The target was a UPF0033 domain-containing protein from Candidatus Portnoybacteria, possibly a single domain of it.

Target sequence: MDPEIIKLNLEGEICPYTLITAIKKSEEIEKDLRAGKKILEILVDHPPVVDNFPTEFQSRGYQVEVKKLGPAKWQVIIKK

Starting antibody Fv, numbered sequentially along each chain: VH: QVQLQESGPGLVKPSQTLSLSCTVSGGSIPSELYLDSWIRQYPGKGLEWIGYILGRRIRVYNPSLKSRITISQHTSENQFSLKLNSVTVADTAVYYCARIVFPLGRDDSDEIWGQGTMVTVSS VL: QSVLTQPPSASGSPGQSVTISCTGTSSFDIGYFYVSWYQHHPGKAPKLIISEEGPGESGVPDRFSGSKSGNTASLTVSGLQAEDEAEYYCSSGSDDGNYVFGGGTKLTVL

The two are predicted to dock like this:
Amino acid sequence: MDPEIIKLNLEGEICPYTLITAIKKSEEIEKDLRAGKKILEILVDHPPVVDNFPTEFQSRGYQVEVKKLGPAKWQVIIKK
Amino acid sequence: QVQLQESGPGLVKPSQTLSLSCTVSGGSIPSELYLDSWIRQYPGKGLEWIGYILGRRIRVYNPSLKSRITISQHTSENQFSLKLNSVTVADTAVYYCARIVFPLGRDDSDEIWGQGTMVTVSS
Amino acid sequence: QSVLTQPPSASGSPGQSVTISCTGTSSFDIGYFYVSWYQHHPGKAPKLIISEEGPGESGVPDRFSGSKSGNTASLTVSGLQAEDEAEYYCSSGSDDGNYVFGGGTKLTVL
């Protein structure tokens, strides 16, 4: 079964609000994230997220992928 | 409820390292959604932000102090700490630890501040 | 100095309203950040009274209000009381996740 994709749009938000919001969401769905039932996809346009999200979420045991979608636009994927 | 309490020496000699701890009672470290922070106030002056920890790994320091600061978590003691190297009389201040709350509009939790601890840098 | 400019002092008579400003610079536009206001009585910890444009911690009177327009945030204290005499600080985040306090305003109740 393919995991359910949970999307979170944080365009227009800045640090630390982006990270705080992402942490809160990951905790709400933690059971399903760790079970591989859900993937968290986060859309951001604030450059510090590119380093801060991998640093924090990898320390929590997640795989983290950052895809650049265009100028000042990234998708962060957090999964099992 | 959650309480924060600063601890450390009240007097430090110039060129030494100032070490302070903030003990969290009724809550946990890491706080996850709070900025576990250090702030100071010089006698007769305004507040100055020193730095914070967010989550497990993100540490942000005041650029004017960055080369002298280390902020650490001590999960087993339920504390976070400040080390400020190479102090001078200009570092004489009341030091506060605090859990800063950013307005996410979804949390009824109040911001929590310690009572503050006076640190004098003098020969 | 701080990138947030506040007047060094403000004053008003009991029952009047006082507004304290907090302005960023041309290179530090607070319109993109949450701005908070703190009340600081000597000998006590700072108290968060306004978070962005809404209430700060529990129990802050409704006579404290905040607003922000462009690169200026404002704290208004209406129905001024003797106990409102204190130092007031605005605070803001920044692009790098840094945090900053304004220089502070000493409010005197005449």

All structures and changes in binding described here were predicted, not measured.

The first step combined VH L35P in CDR-H1 with VH P103A in CDR-H3. The leucine had rested on target P16 and the proline on target Y17. The pair was predicted to be harmful, and the starting design remained the baseline. No reliable binding pose emerged. Both changes involved proline and could have disturbed the backbone, but their effects could not be separated.

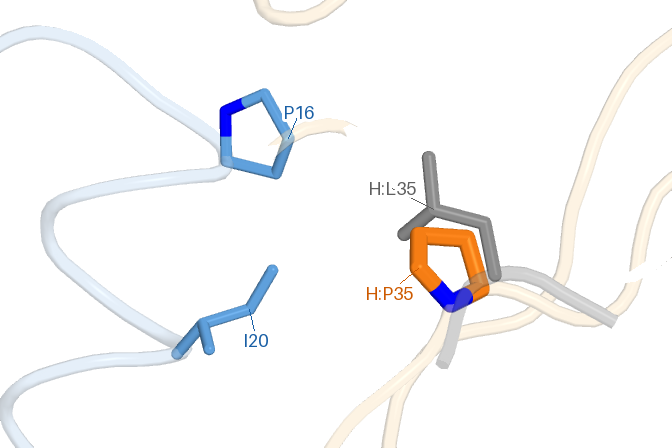
VH L35P near target P16 and I20, with the old side chain gray, the new one orange and target residues blue. The close-ups each come from a single predicted structure, whose polar contacts are dashed; the text follows the consensus of the predictions, so the two can differ.

VH I58F changed a CDR-H2 residue that lay against target L19, N52, T55 and E56. The variant was superior by the score and became the baseline. The ring kept L19 and N52, gave up T55 and E56, and reached C15, while VH F102 picked up target I20. A broad aromatic face probably covered the nonpolar surface around C15 and L19 better.

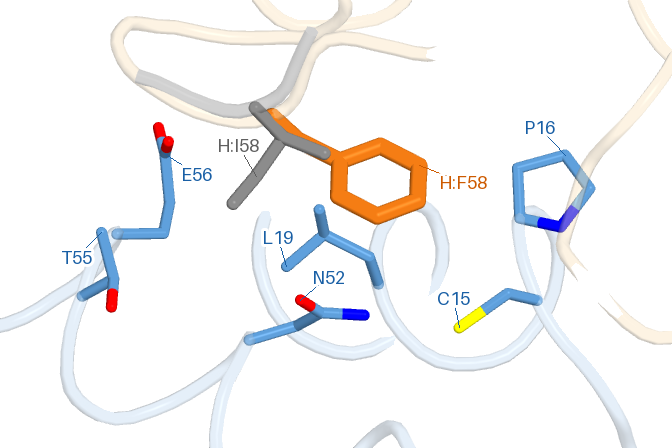
VH I58F with target C15, P16, L19, N52, T55 and E56.

Next came VH F102M, where the CDR-H3 phenylalanine covered target P16, Y17 and I20. This was predicted to be harmless, but brought no gain and was not kept. Methionine retained Y17 and I20 while losing P16, suggesting that a flexible hydrophobic chain could do much of the ring's job.

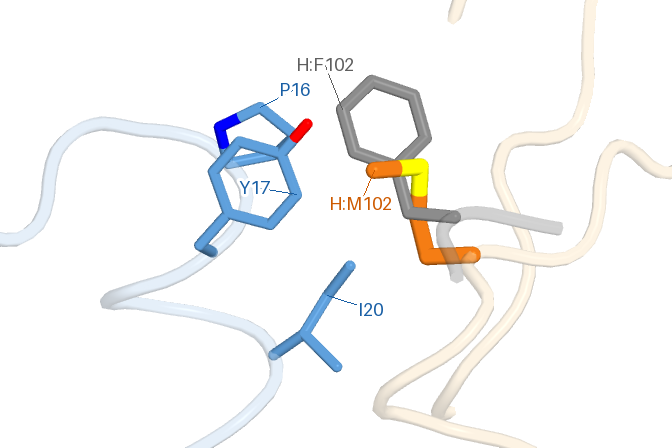
VH F102M with target P16, Y17 and I20.

VH F102M was then paired with VL F33R, which replaced a CDR-L1 ring lying on target I14. Again the score was about level, and the baseline stood. This time the methionine reached P16, Y17 and I20, whereas the arginine found no lasting partner. Since VH F102M alone had been neutral, the ring's contact with I14 appeared dispensable.

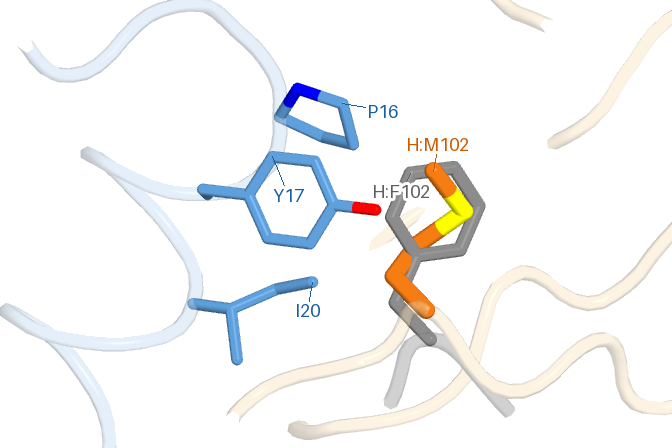
VH F102M, from the variant also carrying VL F33R, with target P16, Y17 and I20.

In CDR-H1, VH L33F enlarged a side chain that sat against target I23 and K24. The change was predicted to be very harmful and was dropped. Phenylalanine kept both contacts and added E27, and VH R56 gained a hydrogen bond to the backbone of target S59. These additions did not explain the loss, though the ring may have been too bulky to sit comfortably against the helix.

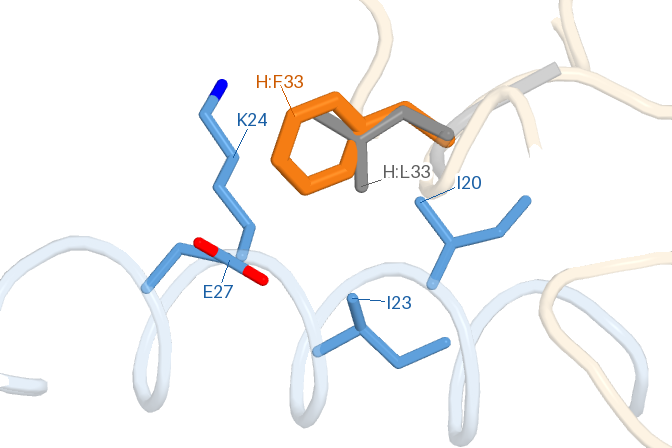
VH L33F with target I20, I23, K24 and E27.

The following step joined VH E32I to VH F58V. The CDR-H1 glutamate had formed a salt bridge with target R60 while lying near the like charges of E27 and E56, and the phenylalanine had touched C15, L19 and N52. This variant was inferior by the score and was set aside. Isoleucine met I23 and E27, and valine held L19 and N52 but missed C15. Elsewhere, VH L33 lost target I23 and VH F102 lost I20, while VL Y99 reached P16 and new hydrogen bonds linked VL Y34 to E13 and VH R56 to the S59 backbone. Thinner hydrophobic packing was a plausible cause, but neither change was tested alone.

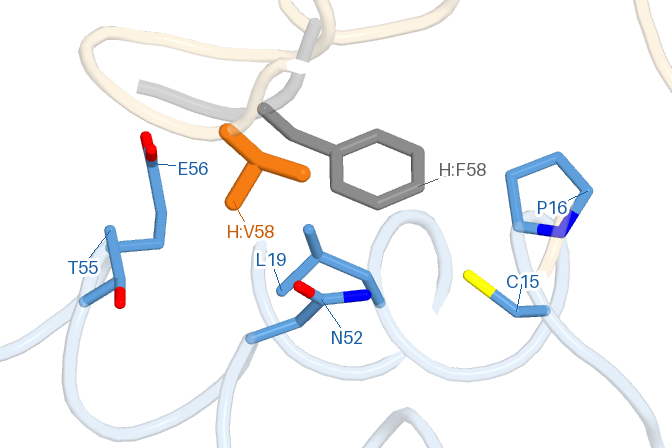
VH F58V with target C15, P16, L19, N52, T55 and E56.

VH L54I swapped a CDR-H2 leucine, nestled against target L19 and I20, for its isomer. The result was far inferior by the score, so leucine stayed. The complex could not be modelled with confidence. Isoleucine is similarly hydrophobic but branches closer to the backbone, so the site probably depended on shape.

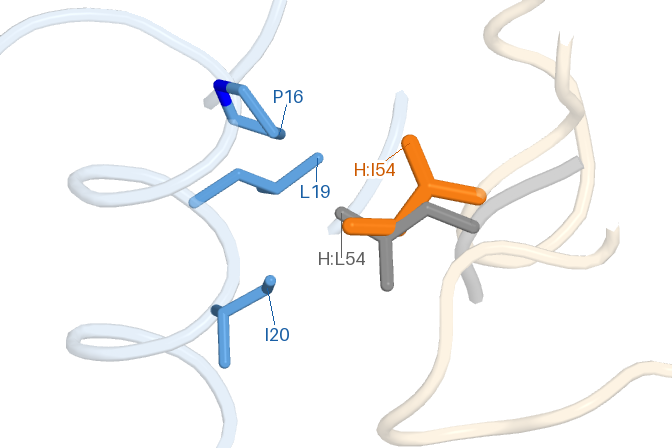
VH L54I with target P16, L19 and I20.

Further along CDR-H2 came VH R57T. The arginine had stretched over target T55, E56 and S59, with a hydrogen bond from its backbone to E56. Threonine was predicted to be very helpful, and this design became the baseline. It lost S59, but kept the other contacts and the backbone bond, and added another hydrogen bond to E56. VH L33 also gained target I20, and VL D95 gained I14. A short hydroxyl-bearing side chain seemed to suit E56 better than a long, mobile cation, which had formed no salt bridge with it.

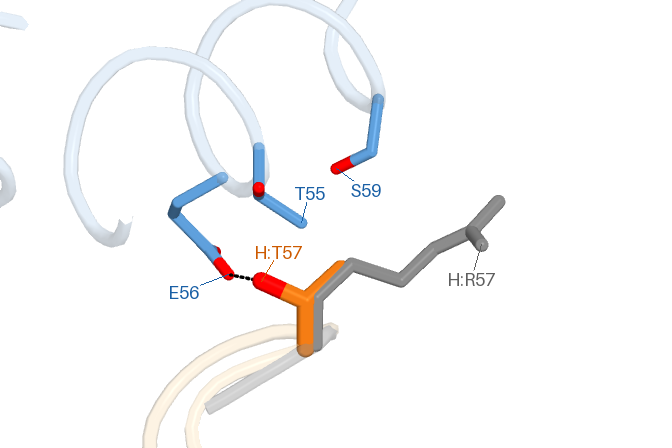
VH R57T with target T55, E56 and S59.

VH F58K put a lysine where the ring met target C15, L19 and N52. It proved far inferior by the score and was discarded. No dependable pose was found, probably because aromatic packing had been traded for a charge on a largely nonpolar patch.

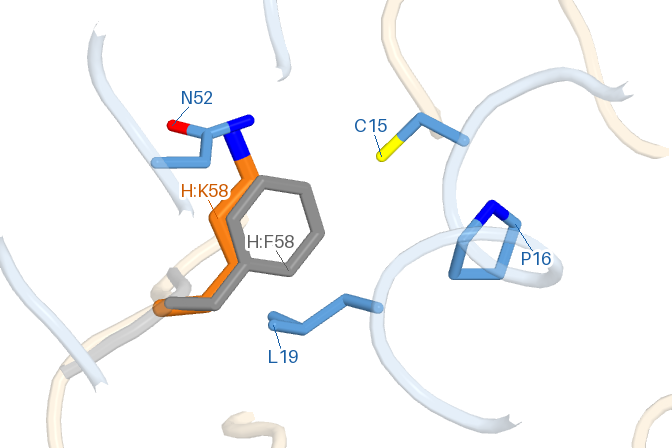
VH F58K with target C15, P16, L19 and N52.

With VH T57Y, a tyrosine replaced the threonine that touched target T55 and hydrogen-bonded to E56. The predicted effect was strongly harmful, and threonine was retained. The binding pose became uncertain. Tyrosine also has a hydroxyl, but carries it much farther out on a bulky ring, presumably too far to make the same bond.

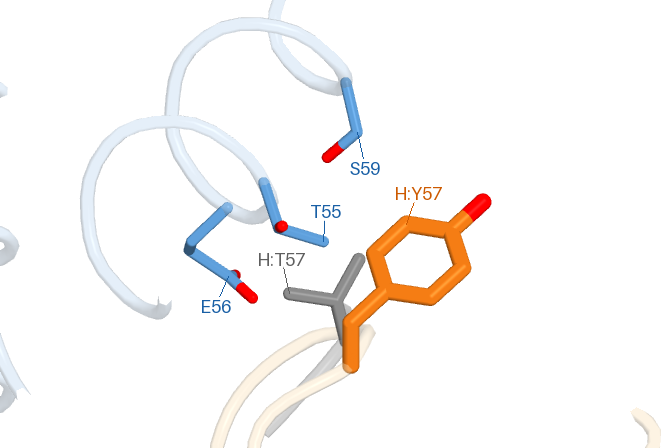
VH T57Y with target T55, E56 and S59.

Another step combined VH F58Y, at the ring contacting target C15, L19 and N52, with VL S94L, at a CDR-L3 serine that only grazed I14 and C15. Together they were predicted to be harmless, leaving the baseline unchanged. Tyrosine kept the ring's contacts and added P16, while the new leucine merely brushed I14. VH L54 also reached target P16, and VL D95 lost I14. Either aromatic residue seemed acceptable at VH 58, although the two changes could have offset each other.

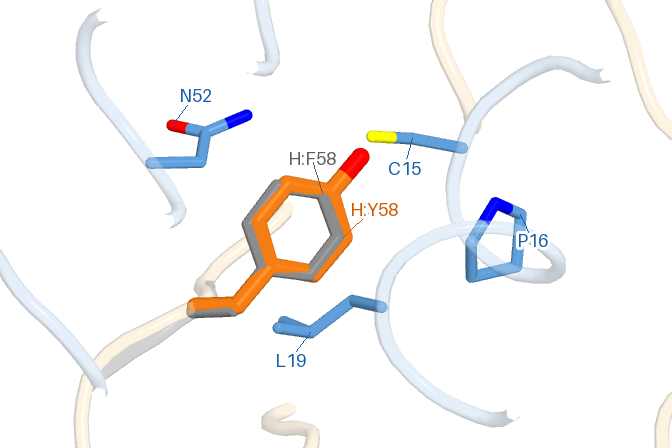
VH F58Y with target C15, P16, L19 and N52.

VH G55Y added a side chain to a CDR-H2 glycine that lay just within reach of target I23, E56 and R60. By the score it was far inferior, and glycine was kept. There was no trustworthy pose to inspect. The ring may have lacked room, or the loop may have needed a backbone conformation that glycine adopts most easily.

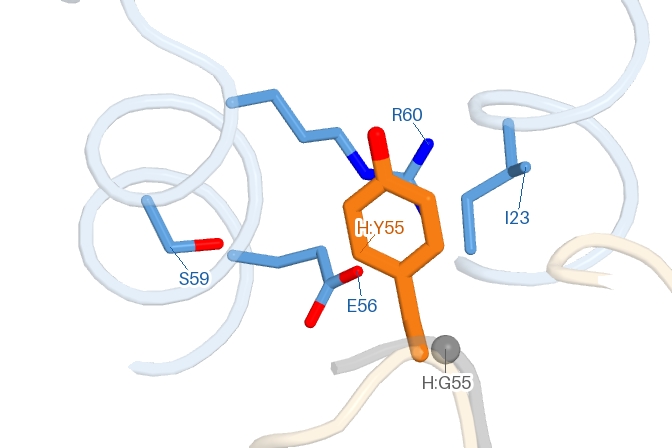
VH G55Y laid onto the earlier design's pose, with target I23, E56, S59 and R60.

VH E32S removed the glutamate that paired with target R60, pressed against E27 and sat close to the negative charges of both E27 and E56. The change was predicted to be neutral and was not adopted. Serine hydrogen-bonded to E27, while VH L33 slipped off target I20 and I23. The new bond and the relief from repulsion may have balanced the lost salt bridge and packing.

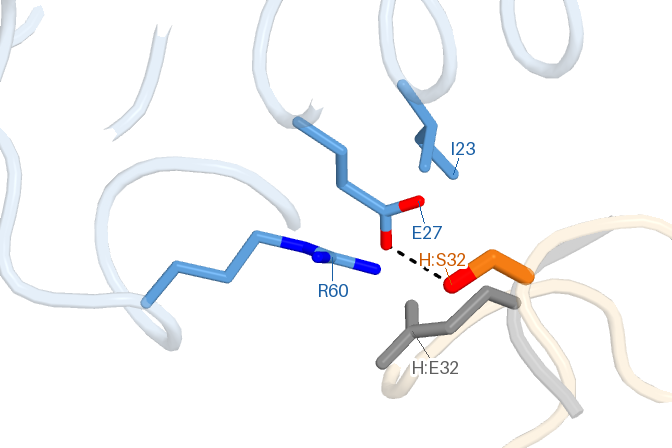
VH E32S with target I23, E27 and R60.

VH L33V was then tried with VL F33R. The leucine had contacted target I20, I23 and K24, and the phenylalanine I14. The combination was predicted to be helpful, and both changes entered the baseline. Valine kept I23 and K24 but not I20, and arginine again had no stable contact, so the contacts alone did not account for the gain. A preference for a compact residue at VH 33 would fit the poor result with phenylalanine there, but valine was never tested by itself.

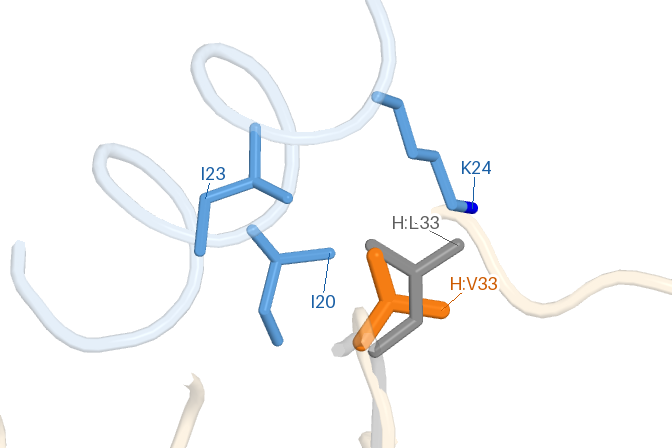
VH L33V with target I20, I23 and K24.

Two CDR-H2 changes followed, VH Y52E and VH L54F. The tyrosine had only skimmed target P16, while the leucine lay on L19 and I20. This design was far inferior by the score and went no further. The antibody was modelled in a different pose, with the glutamate forming a salt bridge to target K68 and the phenylalanine resting on P47 and P48. The original fit had apparently been disrupted, by either change or both.

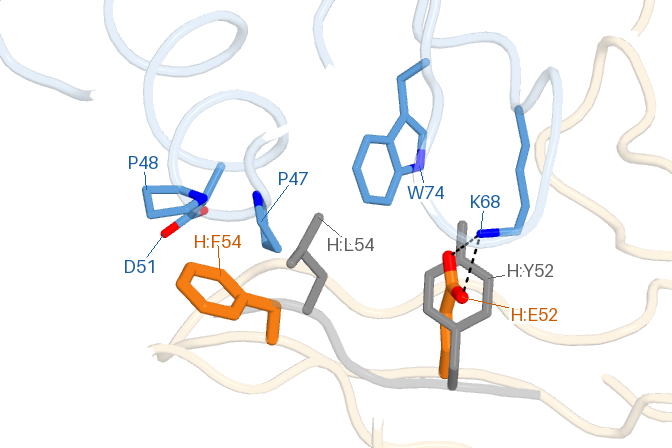
VH L54F and VH Y52E, with the old binder laid onto the new pose, beside target P47, P48, D51, K68 and W74.

In CDR-L3, VL D95S changed an aspartate that leaned on target I14 and hydrogen-bonded through its backbone to H46. Serine was predicted to be harmless, though no better, so the baseline held. It preserved both interactions and added a main-chain hydrogen bond with C15. The backbone here probably mattered more than the charge.

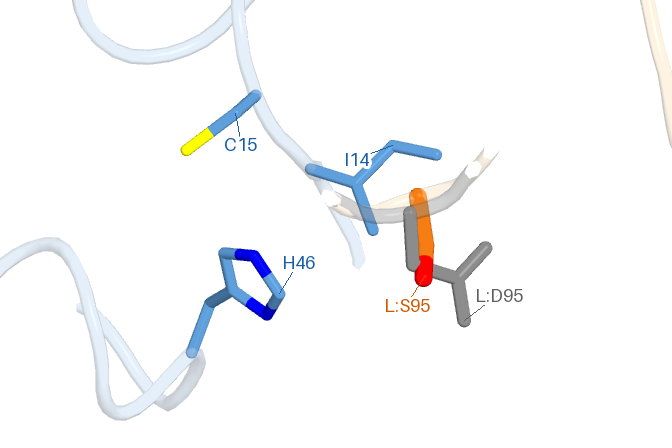
VL D95S with target I14, C15 and H46.

VH P103D replaced the CDR-H3 proline, which by now had no consistent contact with the target. The variant came out inferior by the score and was not kept. The aspartate did form a salt bridge with target K24, but an exposed ion pair is often worth little, and proline may have been holding the loop in shape.

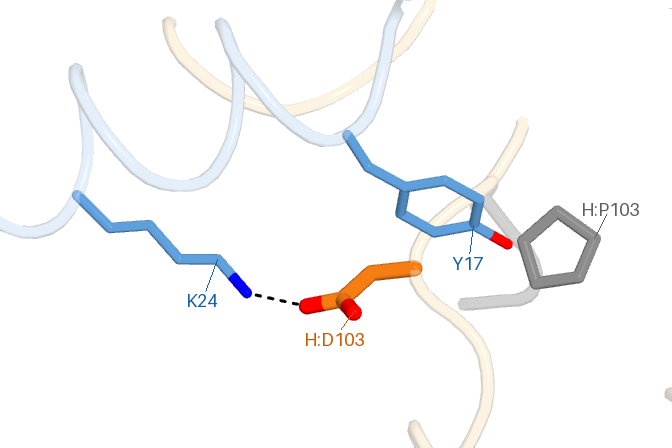
VH P103D with target Y17 and K24.

VH P103D, at that same non-contacting proline, was also combined with VL G97S, at a CDR-L3 glycine that lightly touched target C15 and P16. The pair was predicted to be harmful, and the baseline was retained. Serine hydrogen-bonded to the C15 backbone, while the aspartate had no steady partner. The new bond evidently did not make up for replacing the proline.

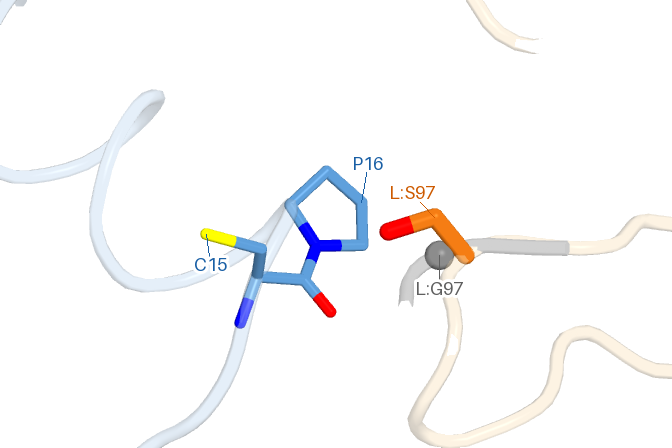
VL G97S with target C15 and P16.

The best design overall carried VH L33V, VH R57T, VH I58F and VL F33R. It was far superior to the start by the score, and its interface was modelled with confidence.

Final design: VH: QVQLQESGPGLVKPSQTLSLSCTVSGGSIPSEVYLDSWIRQYPGKGLEWIGYILGRTFRVYNPSLKSRITISQHTSENQFSLKLNSVTVADTAVYYCARIVFPLGRDDSDEIWGQGTMVTVSS VL: QSVLTQPPSASGSPGQSVTISCTGTSSFDIGYRYVSWYQHHPGKAPKLIISEEGPGESGVPDRFSGSKSGNTASLTVSGLQAEDEAEYYCSSGSDDGNYVFGGGTKLTVL

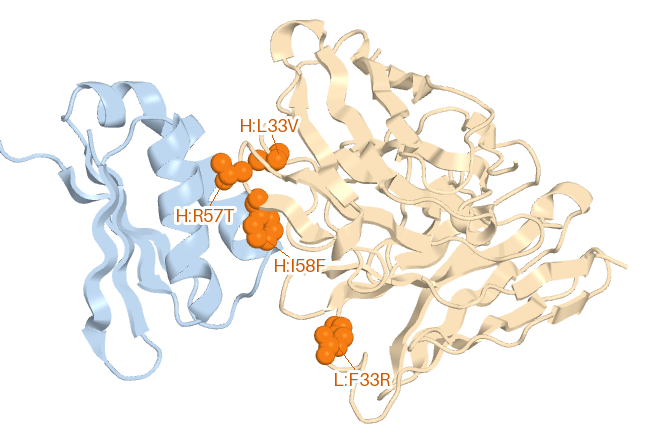
The final complex, with the target pale blue, the binder pale orange and side chains that differ from the start as orange spheres.

For this target, the predictions favored an interface centered on CDR-H2: leucine at VH 54 against target L19 and I20, glycine at VH 55, a small hydrogen-bonding threonine at VH 57 against E56, and an aromatic ring at VH 58 over C15, L19 and N52. VH R56, never varied, added hydrogen bonds to target E56 and S59. Around this core, they favored a modest aliphatic residue at VH 33 against target I23 and K24, phenylalanine or methionine at VH 102 over Y17 and I20, and proline at VH 103. VL 95 held target H46 through its backbone with either aspartate or serine, and neither the charge at VH 32 nor the ring at VL 33 seemed essential.

The predictions argued against bulky rings at VH 33, 55 and 57, lysine at VH 58, and even a conservative swap at VH 54. Extra contacts or a new salt bridge did not by themselves improve predicted binding, which seemed to depend more on side chains fitting the target's helices closely.